The target was ATP synthase subunit delta from Peptococcus.

Target sequence: MRDMKLAKRYAQALMSLSDKAEEREAVAQDFELVIDTFHKNEELSAVYTGVQFSNVDKKAVVRKIFDDTISTEMLHFLLLLVDKSRTAYIFDIYAAFQQLMDEMRGIVDMTLETAFALDDASFERVREHLSQASGKNVRLSVTVNPELICGVKVRYGDYIIDSSVKARLEALRATMVQGHKQTEVRDN

Starting minibinder sequence: NLGKMGKKELKKEKRRQQFLKSFRVNLKLYSKLAELDIEEGDKDDEEFYKNAIIRAKANYIAYVQ

A model of the two together, with the target as the first chain:
């Protein structure tokens, strides 16, 4: 869908306003404040994103709420979205901006699908292994799917990585049994 | 005492600089979007960005004079 490319384009434009990491982090904080404000105030969000409100009304609301609380960069970005009739995409643009920020921070999201829940130690061990394998800072989420008969699935974007992680998780499963202080009942 | 510039004059200069920053931010935003639209091949917005860039430059020049 063209909406994802459009959202990334606007997020890239906003990102381009700042050359330094500290400035980009400040814009990211402003953007989060704007999004949080919209979530806490459905009436405000409806005015900004709604097709039934004029550009003059939308700009007036944005200035009234944000003029003194966010940077010039973020304020004028919100006003530009009004001029371009793109206010309905503000949440998609925020999601794209967060992805660009994650990329600059070296962060990637991975989902691990397992038949069993992981304790905190196993979770951190898997996260660290995936980080080393990818060369990125992995932000790991775990989904338990009891329908998995054996092995695990690692989802990264649209890709599913099954066999390369399976052996590591089987080793972690064995480690979890060993972590119960070497009960001989479970070993040969 | 505030030396050469009084408190009132310093506040006016800060407002002027913030207003000028607004023009520069707008110019940078529209220029970047025009660049990205050309790269993506979206022709519908090209004339919009060209006119917005021209208008932003004109407003900046008029304000600093």
């Amino acid at each position: 869908m063209r909406d994802m490319k459009l959202a990334k384009r606007y997020a890239q434009a906003l990102m381009s306003l700042s050359d330094k990491a500290e400035e980009r982090e400040a814009v990211a904080q402003d953007f989060e404040l704007v999004i949080d404000t919209f979530h806490k105030n459905e009436e405000l969000s409806a005015v900004y994103t709604g097709v039934q409100f004029s550009n003059v009304d939308k700009k007036a609301v944005v200035r009234k709420i944000f003029d003194d609380t966010i940077s010039t960069e973020m304020l004028h970005f919100l006003l530009l979205l009004v001029d371009k009739s793109r206010t309905a995409y503000i949440f998609d643009i925020y999601a794209a901006f967060q992805q660009l920020m994650d990329e600059m921070r070296g962060i990637v999201d991975m989902t691990l699908e397992t038949a069993f829940a992981l304790d905190d130690a196993s979770f951190e061990r898997v996260r660290e292994h995936l980080s080393q394998a990818s060369g990125k800072n992995v932000r790991l989420s775990v989904t338990v799917n009891p329908e998995l008969i054996c092995g695990v699935k690692v989802r990264y974007g649209d890709y599913i990585i099954d066999s390369s992680v399976k052996a590591r998780l089987e080793a972690l499963r064995a480690t979890m049994v060993q972590g119960h202080k070497q009960t001989e009942v479970r070993d040969n | 005492n505030l030396g050469k510039m009084g408190k009132k004059e310093l506040k006016k200069e800060k407002r002027r600089q913030q207003f000028l920053k607004s023009f520069r931010v707008n110019l940078k935003l529209y220029s970047k979007l025009a660049e990205l639209d050309i790269e993506e091949g979206d022709k519908d917005d090209e004339e919009f960005y060209k006119n917005a860039i021209i208008r932003a430059k004109a407003n900046y020049i008029a304000y600093v004079q």

All structures and changes in binding were computed, and none was checked by experiment.

The first step, V25→L in the binder's first helix, ranked lower than the starting design, which stayed on as the reference, the best design so far. Valine had rested against the target's L17, T72 and E73. With leucine, the binder could not be placed reliably, so the longer side chain may have been too large for this spot.

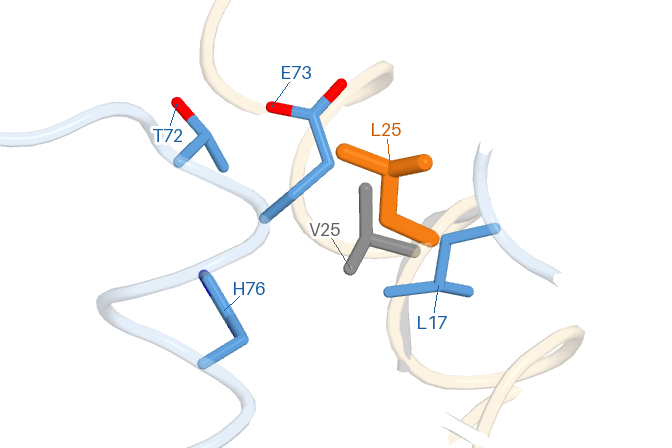
V25→L near target L17, T72, E73 and H76, with the old side chain in gray, the new one in orange and target residues in blue. Each close-up shows one of several predicted models, with close polar atoms joined by dashes; only those that persist from model to model count as bonds in the text.

Next came L33→E with E40→Y, both in the first helix, and predicted binding was reduced. Binder L33 had nestled among target Y10, A13 and L80, while E40 only grazed target K5 and R9. The variant gave no dependable model of the complex. A charge in a largely nonpolar site was a plausible cause, although the two mutations were not separated.

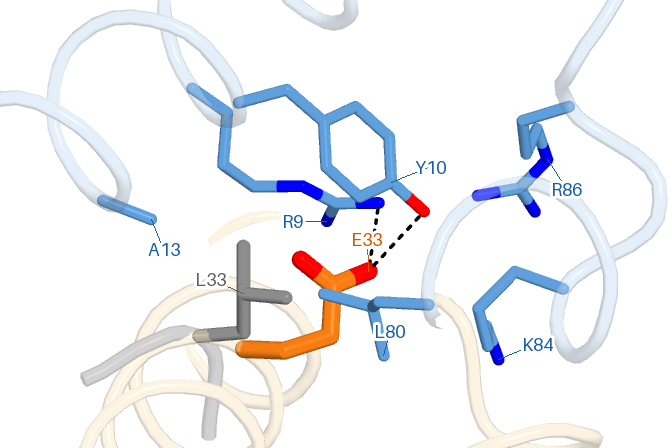
L33→E with target R9, Y10, A13, L80, K84 and R86.

L33→Y, tried alone, underperformed in silico. Leucine's contacts with target Y10, A13 and L80 gave way to an uncertain binding arrangement. Tyrosine offers plenty of nonpolar surface, but its rigid ring and hydroxyl probably fitted this space less well.

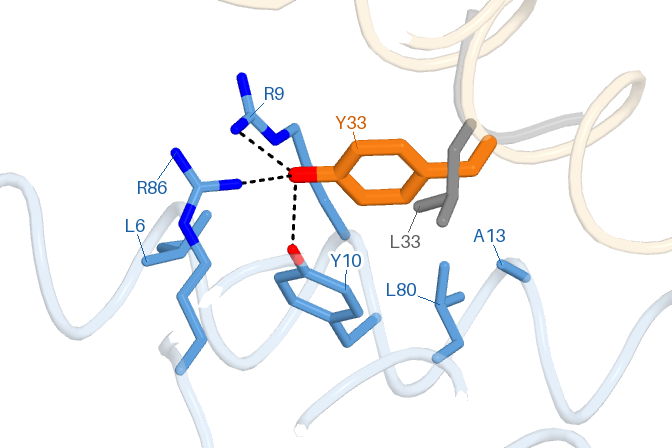
L33→Y with target L6, R9, Y10, A13, L80 and R86.

With K21→R, earlier in the same helix, predicted binding was essentially unchanged, and the mutation was not kept. Both side chains lay against target T72 and formed a salt bridge to target E73. Either long, positive residue apparently served.

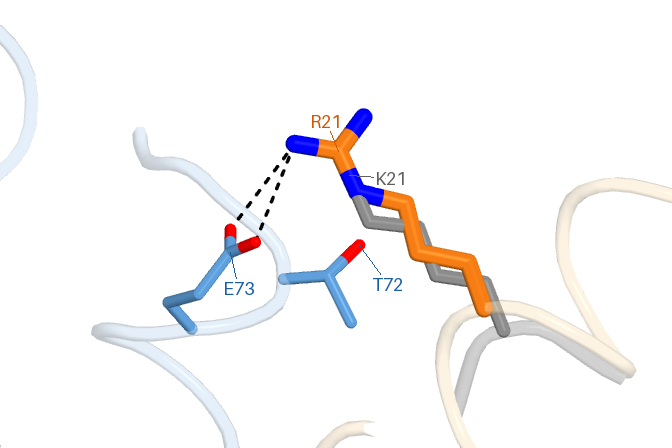
K21→R beside target T72 and E73.

The next step combined K28→E in the first helix with F48→E in the second, and the calculation disfavored it. Binder K28 had leaned on target L17, and F48 on target D83 and K84. No trustworthy pose emerged afterwards. Glutamate offers less nonpolar surface than either residue, and at position 48 it might also have been repelled by D83, but neither mutation could be singled out.

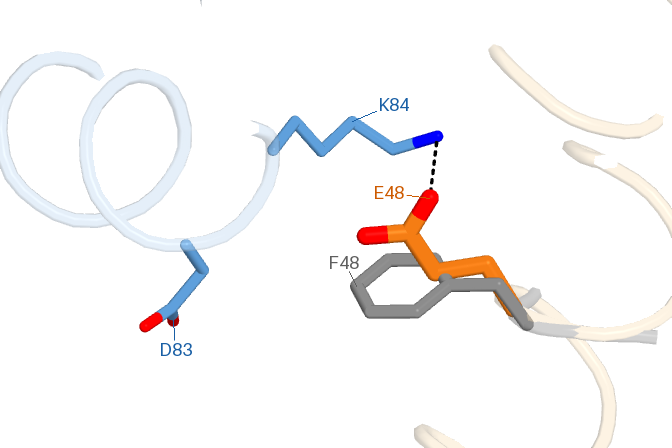
F48→E beside target D83 and K84.

Y30→F in the first helix, paired with N59→P in the second, ranked lower. Binder Y30 had touched target L80 and hydrogen-bonded to target D83, whereas N59 had no lasting contact. The new complex was too uncertain to read. Phenylalanine lacks the hydroxyl for that bond, and proline tends to break helices, so either could have been responsible.

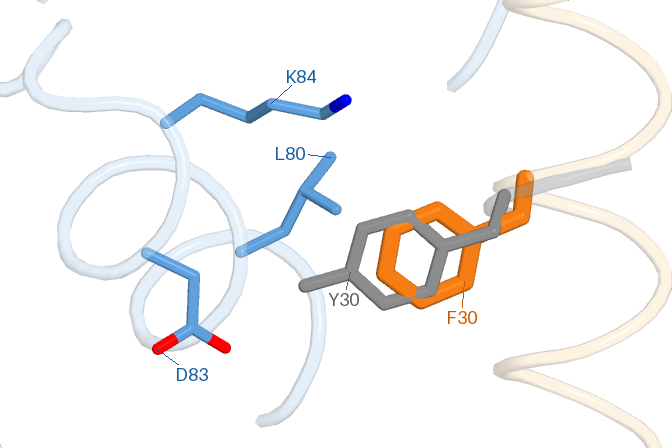
Y30→F with target L80, D83 and K84.

Predicted binding was reduced by Y30→K together with F48→P. These mutations removed the aromatic rings that had met target L80, D83 and K84, and the binder's position became unclear. Lost packing was one possible explanation, and distortion of the second helix by proline was another.

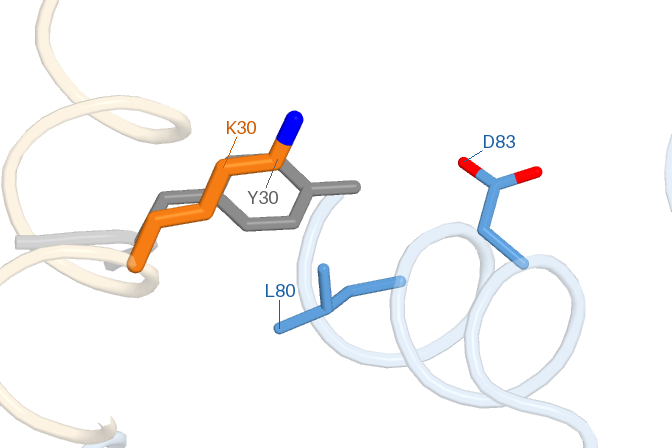
Y30→K beside target L80 and D83.

L33→S was disfavored by the calculation, leaving the starting design as the reference. There was no reliable structure to inspect, but a small polar serine would be expected to fill little of the space by target Y10, A13 and L80. Taken with the tyrosine result, this suggested that both size and nonpolar character mattered here.

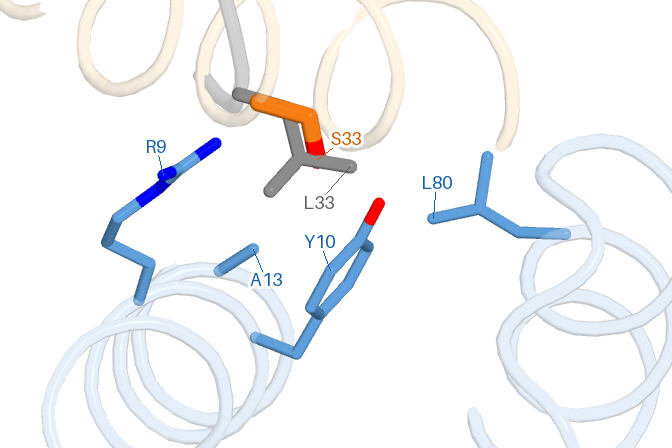
L33→S with target R9, Y10, A13 and L80.

K32→V in the first helix and D42→Y in the connecting loop together ranked about level with the reference and were not carried forward. Valine preserved lysine's contacts with target A13 and S16, while tyrosine replaced a salt bridge to target R9 with packing against it. Both positions may have been tolerant, or opposing effects may have cancelled.

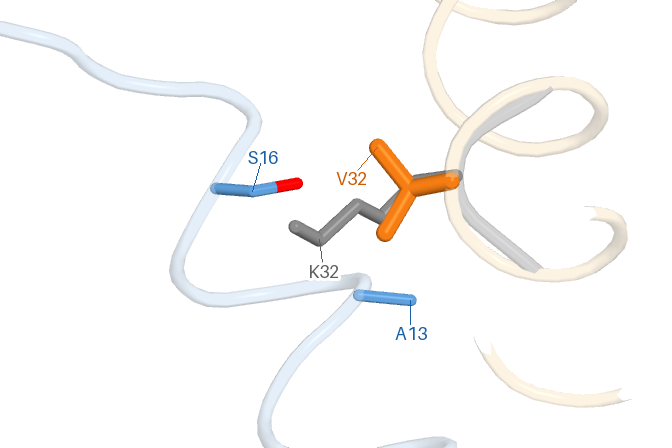
K32→V beside target A13 and S16.

A56→L, in the second helix, greatly improved predicted binding, and this design became the reference. Neither alanine nor leucine made persistent contact with the target, so the interface did not explain the gain. The larger nonpolar side chain may have helped hold the binder's two helices together, but that remained a conjecture.

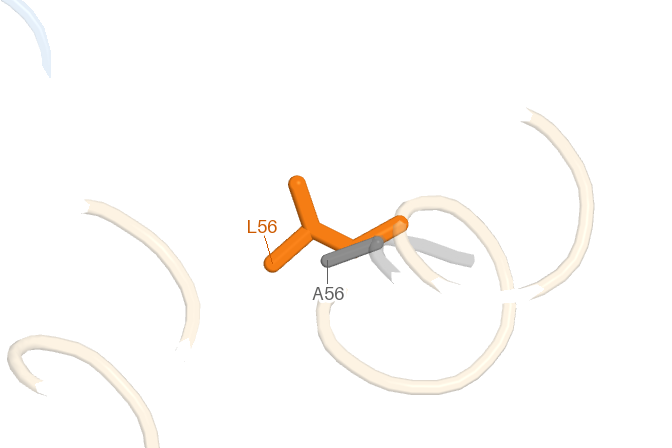
A56→L, with no target residue near enough to be drawn.

On that background, K50→E left predicted binding about the same and was set aside. This second-helix position had no regular partner on the target with either residue, which probably explained why reversing its charge mattered so little.

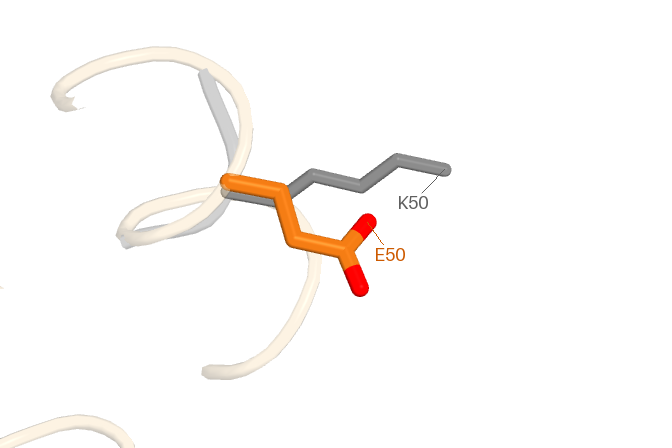
K50→E, with no target residue close enough to show.

L33→D ranked far lower than the reference. There, binder L33 had contacted target R9, Y10, A13 and L80, but with aspartate no convincing pose was found. Even with an arginine nearby, a short, charged side chain seemed a poor substitute, consistent with the other replacements of this leucine.

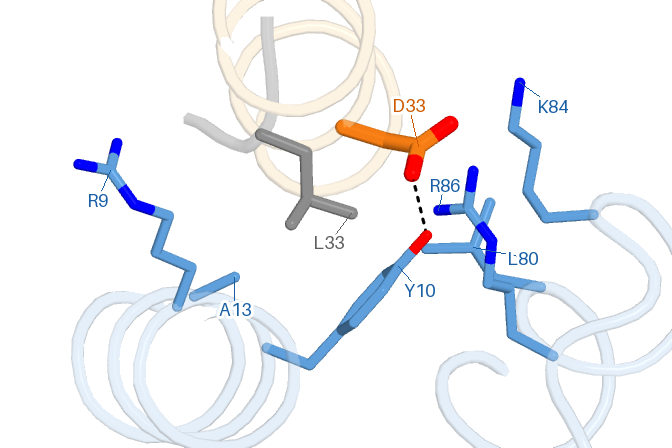
L33→D with target R9, Y10, A13, L80, K84 and R86.

S22→D with Y30→F, both in the first helix, outperformed the reference in silico, and both mutations were carried forward. Aspartate, like serine, lay against target H76 and hydrogen-bonded to it. Phenylalanine kept the contact with target L80, and since Y30 in the reference no longer bonded to target D83, its hydroxyl may have been dispensable. Elsewhere, binder Q18 gained a hydrogen bond to target T72, V25 exchanged target L17 for H76, and L33 lost touch with target L80. Neither mutation could take the credit alone, though the result made proline the likelier culprit in the earlier pairing of Y30→F with N59→P.

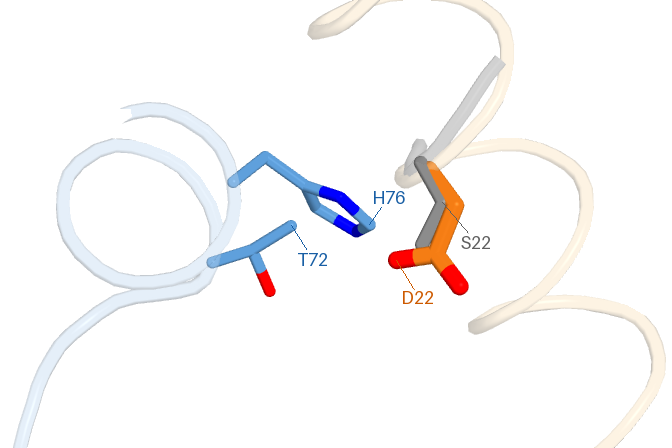
S22→D beside target T72 and H76.

D22→G then reduced predicted binding, so aspartate stayed. Glycine lost the hydrogen bond and only brushed target T72 and H76. Binder Q18 and V25 also lost their contacts with T72, although V25 regained target L17. Position 22 seemed to benefit from a side chain able to bond to H76, and glycine's flexibility may also have loosened the helix.

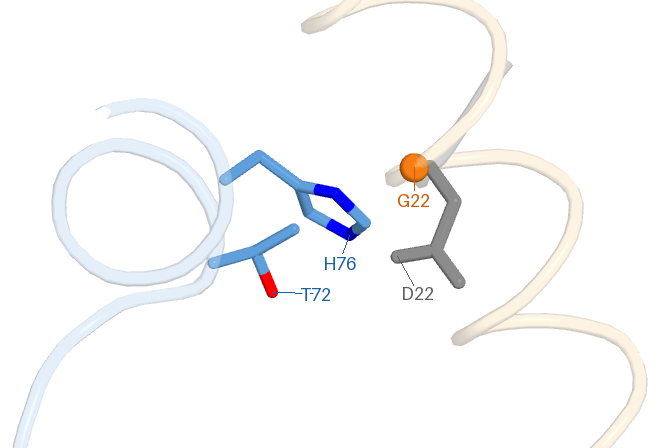
D22→G beside target T72 and H76.

D37→T in the first helix with E47→K in the second was strongly favored by the calculation and gave a new reference. Threonine still touched target R9 but gave up aspartate's salt bridge, while position 47 had no stable target contact before or after. Binder E40 now formed a salt bridge to R9 and rested against target K5, and L36 reached target Q12, though K21 lost its salt bridge to target E73. The rearrangement around R9 may have helped, but the share of each mutation was unknown.

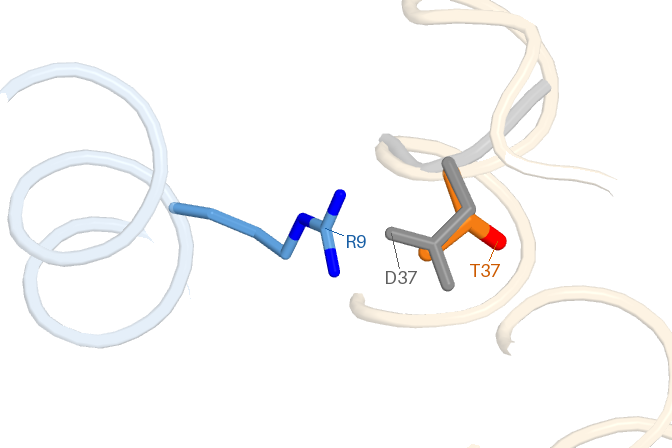
D37→T beside target R9.

That design was the best overall. It carried S22→D, Y30→F, D37→T, E47→K and A56→L, ranked far higher than the start, and had a confidently predicted interface.

Final sequence: NLGKMGKKELKKEKRRQQFLKDFRVNLKLFSKLAELTIEEGDKDDEKFYKNAIIRLKANYIAYVQ

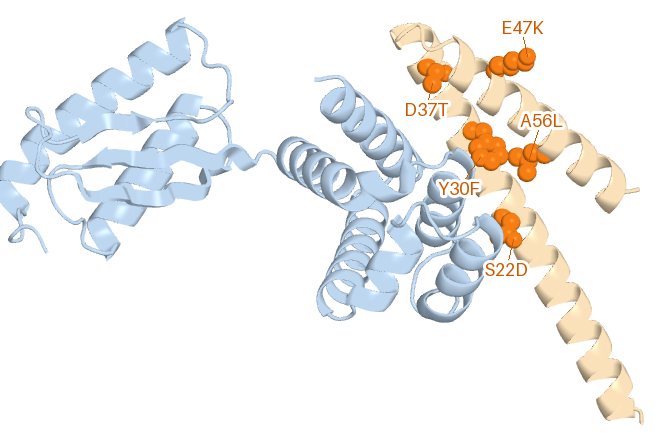
The final complex, with the target in pale blue, the binder in pale orange and side chains that differ from the start as orange spheres.

The predictions favored a binder whose first helix laid a nonpolar face, made of V25, L29, F30 and L33, across the target's helices around Y10, A13, L17, H76, F77 and L80. Leucine was preferred to every alternative tried at 33, and valine to leucine at 25. The best design also kept aromatic rings at 30 and 48, although these were tested only in paired mutations.

Polar contacts flanked that face. At one end, the calculation favored a hydrogen-bonding side chain at binder position 22 for target H76, and accepted lysine or arginine at 21. At the other, acidic binder residues E40, D42 and D45 surrounded target R9, with D45 also reaching target K84 and R86. Away from the interface, leucine was strongly favored over alanine at 56. The predictions argued against charged, small polar or bulky aromatic replacements at 33 and glycine at 22, and, less certainly, against glutamate at 28 or 48 and proline within the second helix.